The target is a DUF2505 domain-containing protein from Corynebacterium, from a family named for having no assigned function. The sequence used here may be only one domain of it.

Target sequence: MTTNSENTHSIGFPLADVHAALSSQEYWEYEAKNIGDEPGEVRSFTGGPNVKAELAEKLPIDAVPESFRAMVPAALELARTVTLGPIEGGRATGTVTAEVSGLPVKFNADLVLQDADGATTLNAKSAVDVKIPMMGSMLEPKIMAWVEQFIAHESSLIEKYLKENA

The site is a largely greasy surface built from helices, strands and loops. Target Trp146, Leu139, Ile143 and Phe150 lie on a helix, Val100 on a strand, and Phe68, Leu103 and Met135 in loops. A few charged residues interrupt it, notably Asp37, Glu57 and Lys142. The binder is a minibinder of three helices.

Starting design: QKSHFMHHVLFFIIQAILFFLYLESQSGGGSDDVKEEFARDFKELLDSADEDESFEDLQERMDEIIAKAARRLQ

This is the structural model for those sequences.
């Protein structure tokens, strides 16, 4: 089963500025330090004209109940691959693919960055897929809500980065 | 607030997935009933979870569901 959503966010900087930030390794290092409760890492980065960033964030396992903590993998990570193409005609397209290592949980998004009168809109068409019998269809909407919050937070981090580095 | 609650919900979802996969790995007879009961109990936890509940209260409810399933697993 797959759950789908579409959301749009505004970033108060021109498309050229937003795209330049996302085309730099410096932004992704900034994002890794600031997106989650614990620092993530940039595992690889290729700059333009077709950007590709590979990222990993640790998921919190310290609060796992003692009763089954021994069965939890020591390295539970969210792995993401982000792509972004060049600006053409006032827009740029990209993708996100993400997995939680060791779990049958995946999400992906198709991204469009669009010039909007001196600001940028980020449109995300997202999908969540959880392949767990009995639970998957119930969990997908909950995980999608988290994905939507994550994308909103990433949009605000782009804006914060640009304010601090303009 | 909402961002804290959503992070807590994600964490409990991950716990439930890990435990469910553990139950699948322990697939000696009758485990389908245990898995179904755990899935139902966890759904009830998610549906009834309140933004005003503390993380500790939600974790206690999660621990009870896990312990119940673990006792039924032979």
């Amino acid at each position: 089963m797959t759950t789908n959503s579409e959301n749009t966010h505004s970033i108060g900087f021109p498309l050229a500025d937003v795209h330049a930030a996302l085309s730099s390794q410096e932004y992704w290092e900034y994002e890794a330090k600031n997106i989650g409760d614990e620092p993530g890492e940039v595992r690889s980065f290729t700059g333009g004209p077709n950007v590709k960033a590979e990222l990993a964030e640790k998921l919190p396992i310290d609060a796992v109940p003692e009763s089954f903590r021994a069965m939890v993998p020591a390295a539970l990570e969210l792995a993401r691959t982000v792509t972004l193409g060049p600006i053409e005609g006032g827009r740029a397209t990209g993708t996100v693919t993400a997995e939680v290592s060791g779990l049958p949980v995946k999400f992906n998004a198709d991204l469009v960055l669009q010039d909007a009168d001196g600001a940028t809109t980020l449109n995300a068409k997202s999908a969540v897929d959880v392949k767990i019998p009995m639970m998957g269809s119930m969990l997908e909407p909950k995980i999608m809500a988290w994905v939507e919050q994550f994308i909103a937070h990433e949009s605000s981090l782009i804006e914060k980065y640009l304010k601090e580095n303009a | 607030q909402k961002s804290h609650f959503m992070h807590h919900v994600l964490f409990f979802i991950i716990q439930a997935i890990l435990f469910f996969l553990y139950l699948e790995s322990q697939s000696g007879g009758g485990s389908d009933d245990v898995k179904e009961e755990f899935a139902r109990d966890f759904k009830e936890l998610l549906d009834s979870a309140d933004e005003d509940e503390s993380f500790e209260d939600l974790q206690e409810r999660m621990d009870e569901i896990i312990a119940k399933a673990a006792r039924r697993l032979q």

In its model, helix 1 supplies most of the contacts, helix 2 covers the target's methionines around Met135, and helix 3 adds a few touches at the edge. Everything reported here, structures and binding effects alike, is inferred by computation; nothing has been observed at the bench, and whether any of these designs really binds is unknown.

The first design carries Ile14Val. Ile14 sits mid-helix 1, against target Leu76 and Leu103. Computed binding stays level, and the starting design remains the running best. Val14 still reaches both residues and also meets target Leu59 and Val100. Probably the smaller side chain is greasy enough to do the same job.

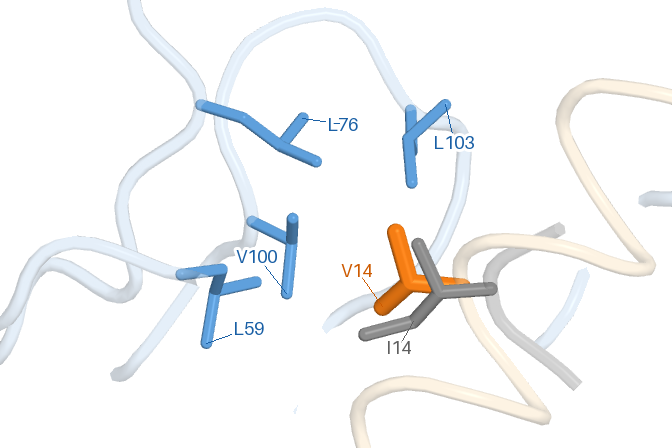
Close-up of Ile14Val, with the old side chain in gray, the new one in orange and target Leu59, Leu76, Val100 and Leu103 in blue. These views use one predicted model apiece and draw its polar contacts as dashes; the text goes by what most predictions agree on, which may be fewer bonds.

The next design joins Ile13Leu + Glu36Met. Ile13, on helix 1, touches target Leu139, Lys142 and Ile143; Glu36, on helix 2, lies along target Met134. The pair is predicted to bind much more weakly, so the running best stands. Leu13 keeps only Ile143, while Met36 stays on Met134. Leucine is as greasy as isoleucine, so a poorer fit of its shape is the likelier problem at 13, though the two mutations are not separated.

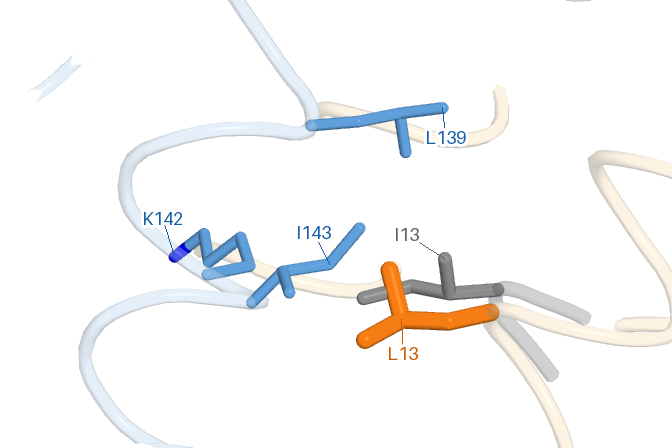
Close-up of Ile13Leu beside target Leu139, Lys142 and Ile143.

Ile14Asn + Gln15Met changes two neighbors on helix 1. In the running best, Ile14 touches target Leu76 and Leu103, and Gln15 touches target Phe68. This design ranks lower and is set aside. Asn14 keeps Leu103 but loses Leu76, and Met15 shifts to target Pro65. A polar side chain in a greasy spot is a plausible cause, given that valine holds level at 14, but Gln15Met could share the blame.

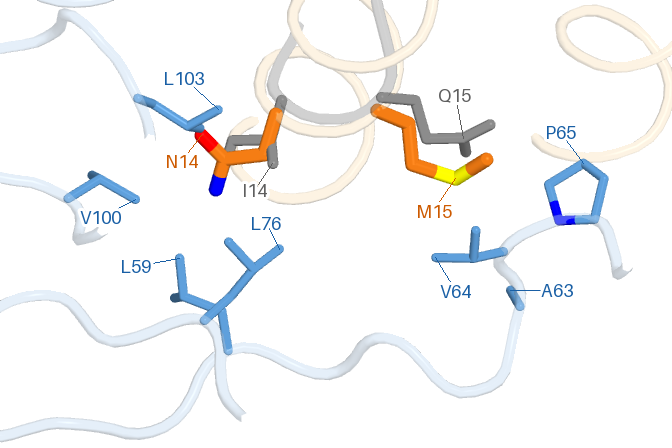
Close-up of Ile14Asn + Gln15Met with target Leu59, Ala63, Val64, Pro65, Leu76, Val100 and Leu103.

Leu10Tyr + Leu18Gly also falls on helix 1. Leu10 rests on target Trp146; Leu18 fills in against target Val72 and Leu103. The calculation disfavors the pair, and the starting design is kept. Tyr10 leaves Trp146 for target Leu59, and Gly18 has only faint contact with target Met71 and Val72. Glycine has no side chain to fill the space, which probably costs binding, but the share due to Tyr10 is unknown.

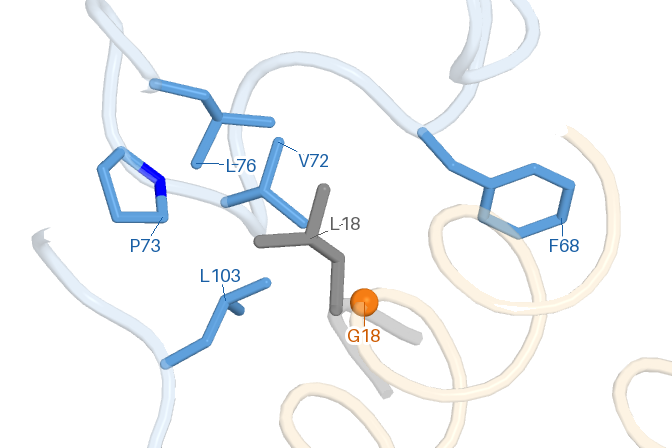
Close-up of Leu18Gly near target Phe68, Val72, Pro73, Leu76 and Leu103.

Phe11Lys + Asp63Asn pairs helix 1 with helix 3. Phe11 lies over target Pro60, Ala63 and Val64, whereas the binder's Asp63 only grazes target Pro65. No real change is predicted, so nothing is carried forward. Lys11 retains Pro60 alone, while the Asn63 side chain hydrogen-bonds to the backbone of target Ala63. The lost greasy contact and the new polar one may offset each other.

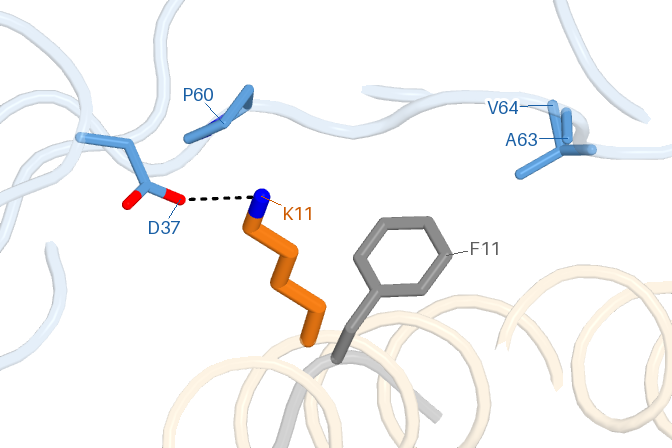
Close-up of Phe11Lys with target Asp37, Pro60, Ala63 and Val64.

Ile13Thr + Glu36Gln returns to two positions already varied. Ile13 spans target Leu139, Lys142 and Ile143, and Glu36 sits on target Met134. Predicted binding weakens, and the running best is unchanged. Thr13 holds Leu139 and Ile143 but gives up Lys142, which the binder's Val9 now touches; Gln36 stays on Met134. Threonine is smaller and more polar than isoleucine, so it likely fills this spot less well, with Glu36Gln again a possible contributor.

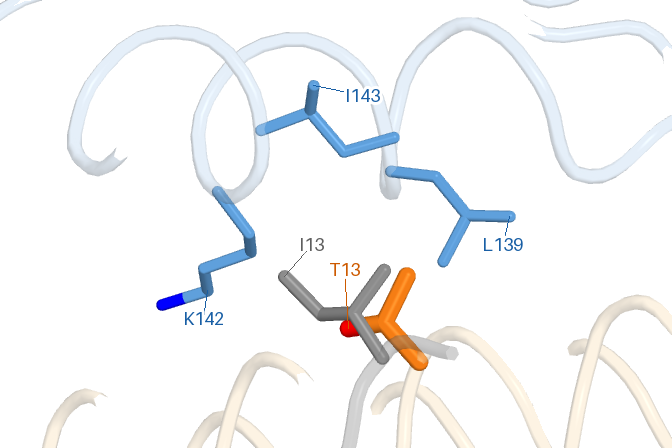
Close-up of Ile13Thr beside target Leu139, Lys142 and Ile143.

Phe55Asp is a lone mutation on helix 3, where Phe55 touches only target Ala63. The design ranks on a par with the starting one, which is retained. Asp55 makes no lasting contact with the target. Since swapping a large aromatic for a small charge changes so little, Phe55 probably contributes little to the modelled interface.

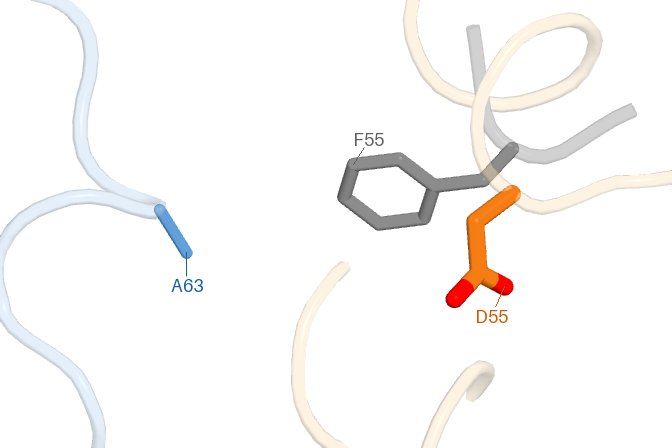
Close-up of Phe55Asp with target Ala63.

Leu10Asp + Phe38Tyr couples helix 1 to helix 2. Leu10 covers target Trp146, and Phe38 lies on target Met135. A predicted loss follows, and the pair is dropped. Asp10 scarcely meets Trp146, while Tyr38 keeps Met135. A short, charged side chain is a poor partner for a broad aromatic surface, which may explain the drop, although Phe38Tyr is not tested apart from it.

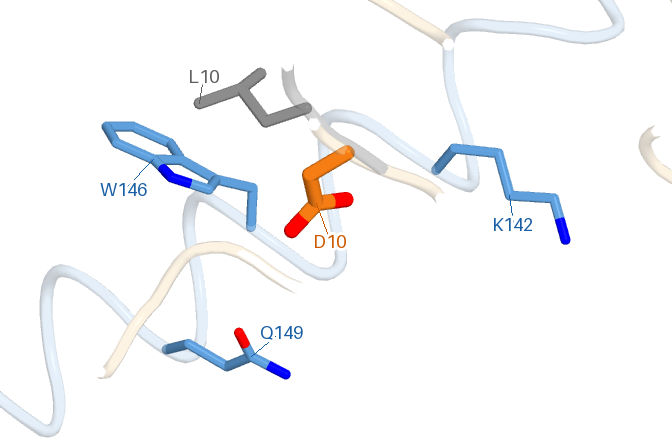
Close-up of Leu10Asp with target Lys142, Trp146 and Gln149.

Leu10Asn + Gln59Val again alters position 10, this time with a helix 3 partner. Leu10 touches target Trp146 and Gln59 touches target Pro65. Computed binding goes down, leaving the starting design as the running best. Asn10 still reaches Trp146, but Val59 has no steady contact. Asparagine offers less greasy surface than leucine, a likely handicap here; the loss at 59 may add to it.

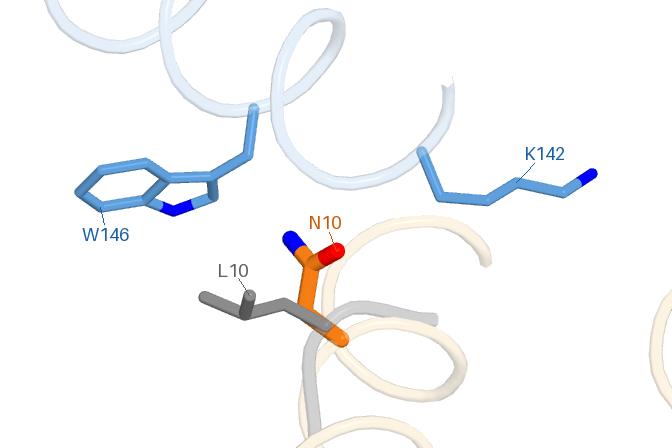
Close-up of Leu10Asn with target Lys142 and Trp146.

Leu10Phe stands alone, replacing the leucine that rests on target Trp146 with a larger aromatic. It is predicted to bind more tightly than the starting design and becomes the running best. Phe10 keeps Trp146 and adds target Val100. The likely reason is simple: a bigger, wholly nonpolar ring covers more of this greasy patch.

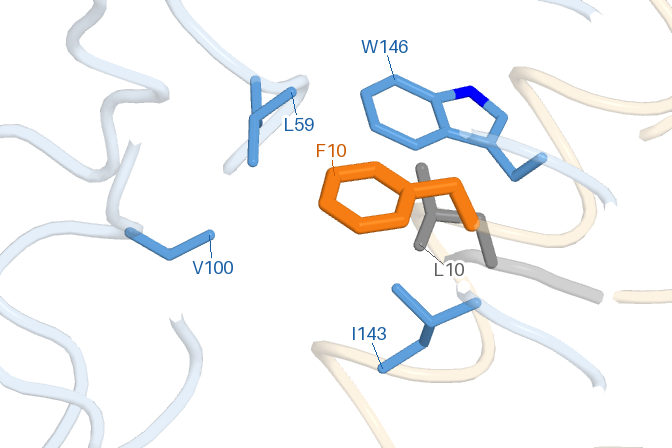
Close-up of Leu10Phe with target Leu59, Val100, Ile143 and Trp146.

Phe19Val, made with Phe10 in place, is a single mutation on helix 1, where Phe19 lies against target Phe68. This one ranks lower than the running best and is not kept. Val19 still touches Phe68, but elsewhere Leu18 loses target Leu103 and Phe38 loses target Met135. Valine is smaller and lacks the aromatic ring, so it probably covers Phe68 less fully.

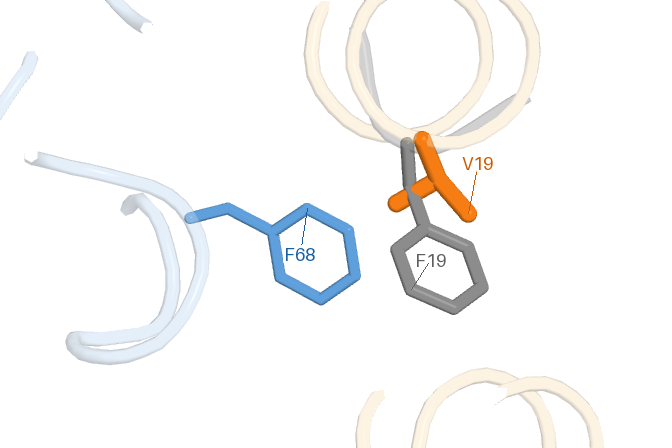
Close-up of Phe19Val with target Phe68.

Ser3Tyr + Phe11Lys changes two places on helix 1. Ser3, near the start of the helix, touches target His153; Phe11 covers target Pro60, Ala63 and Val64. Together they give a predicted gain, and both mutations are carried forward with Phe10 as the running best. Tyr3 spreads over target Trp146, Gln149, Phe150 and His153, and Lys11 forms a salt bridge with target Asp37. Added aromatic surface and an opposite charge are both plausible sources. Lysine at 11 comes out level when paired with Asp63Asn, but neither mutation is tested alone, so the credit stays shared.

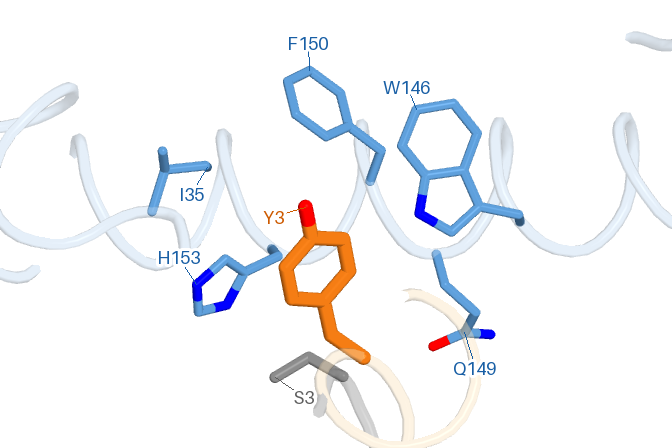
Close-up of Ser3Tyr with target Ile35, Trp146, Gln149, Phe150 and His153.

Met6Glu tests a charge on helix 1, where Met6 touches target Ala145, Trp146 and Gln149. The calculation finds no meaningful difference, and Met6 stays. Glu6 touches the same three residues. Nearby, the Tyr3 side chain gains a hydrogen bond to the backbone of target Ile35 but leaves Trp146. Retained contacts at position 6 may be why the charge is tolerated.

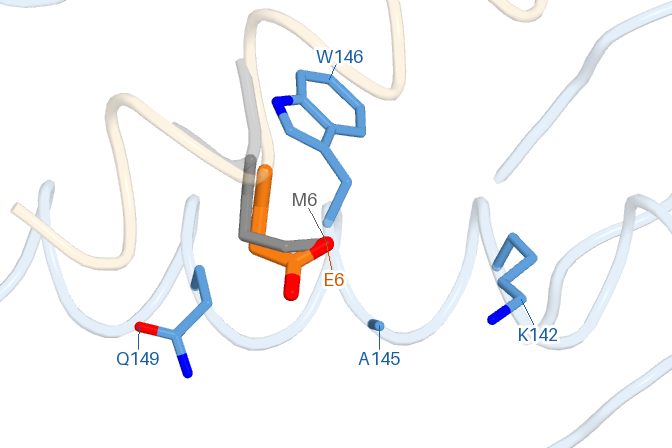
Close-up of Met6Glu with target Lys142, Ala145, Trp146 and Gln149.

Met6Glu + Phe55Tyr repeats that change with a second one on helix 3. Met6 has the contacts just described, while Phe55 has no steady contact in the running best. The outcome is again a near tie, and neither mutation is adopted. Glu6 holds its three neighbors, and Tyr55 makes only slight contact with target Asp62. With so little contact at 55, a small effect is unsurprising.

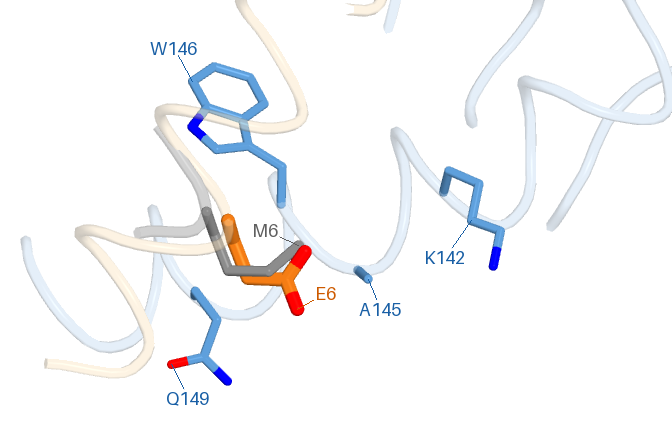
Close-up of Met6Glu, from the design with Phe55Tyr, with target Lys142, Ala145, Trp146 and Gln149.

Met6Glu + Ser25Lys instead adds a mutation near the end of helix 1. Met6 lies on target Ala145, Trp146 and Gln149; Ser25 touches nothing steadily. Predicted binding is essentially unchanged, and the running best holds. Glu6 keeps its neighbors and Lys25 reaches target Met71. That extra contact brings no visible benefit, perhaps because Tyr3 loses Trp146 in the same model.

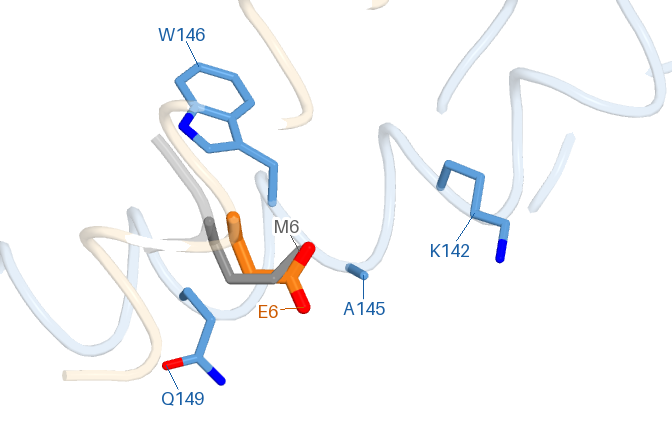
Close-up of Met6Glu, from the design with Ser25Lys, with target Lys142, Ala145, Trp146 and Gln149.

Asp32Glu + Ala39Ile moves to helix 2. Asp32 touches target Met134, and Ala39 makes only light contact with target Met135 and Met138. The design comes out even with the running best, which is not replaced. Ile39 gains firm contact with Met134 and Met135, but Glu32 nearly loses Met134 and the binder's Phe42 loses Met135. The larger side chain's added contact is probably offset by these losses.

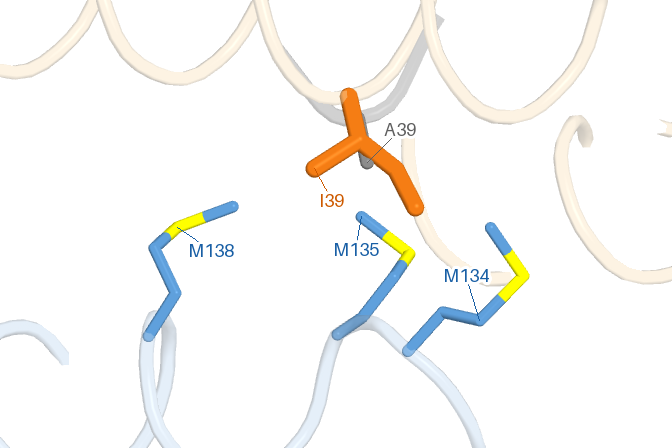
Close-up of Ala39Ile with target Met134, Met135 and Met138.

His7Thr alters helix 1 where His7 hydrogen-bonds to target Glu57 and Trp146 and also lies against Trp146. Computed binding holds steady, and His7 remains. Thr7 keeps a hydrogen bond to Trp146 but loses Glu57, while Tyr3 gives up Trp146 and its side chain hydrogen-bonds to the backbone of target Ile35. The contacts do not show clearly why the smaller residue costs nothing.

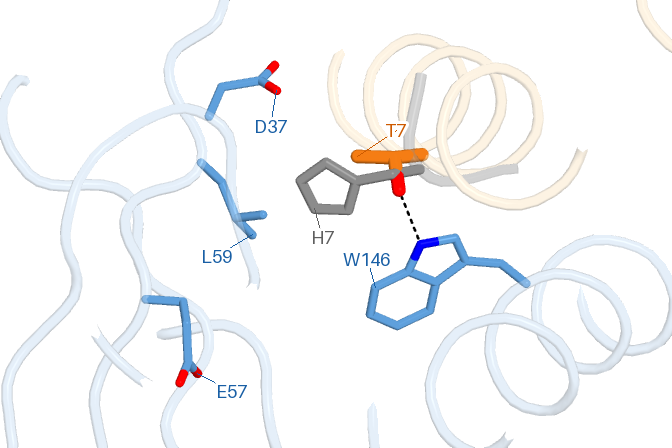
Close-up of His7Thr with target Asp37, Glu57, Leu59 and Trp146.

The overall best is therefore the design with Ser3Tyr, Leu10Phe and Phe11Lys.

Final design: QKYHFMHHVFKFIIQAILFFLYLESQSGGGSDDVKEEFARDFKELLDSADEDESFEDLQERMDEIIAKAARRLQ

It ranks far higher than the starting design, and the model of its interface is a confident one, though still only a prediction.

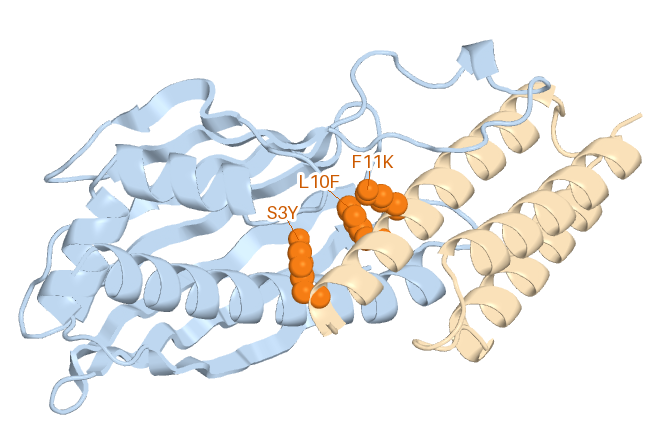
The whole final complex, with the target in pale blue, the binder in pale orange and the side chains that differ from the start as orange spheres.

What this target wants, as far as the predictions show, is a greasy helix 1 with polar groups placed at its edges. Position 10 carries the clearest lesson: they favor phenylalanine over leucine beside target Trp146 and Val100, while designs with aspartate, asparagine or tyrosine there rank lower, each alongside another mutation. Position 19 favors phenylalanine over valine against target Phe68. Position 14 accepts isoleucine or valine, and asparagine is best avoided, with some doubt because it was paired. Isoleucine is the safest choice at 13, since both leucine and threonine accompany losses, though never alone.

Near target His153 and Phe150, tyrosine at 3 looks useful, as does lysine at 11 facing target Asp37, but their gain is a joint one. Positions 6 and 7 tolerate change, and 55 seems to matter little. On helix 2, Phe38 and Phe42 cover target Met135 and are sensible to keep greasy, though no design isolates either. Above all, the predictions favor avoiding small or polar replacements where helix 1 meets the target's greasy center, and keeping charge for places where an opposite charge is within reach.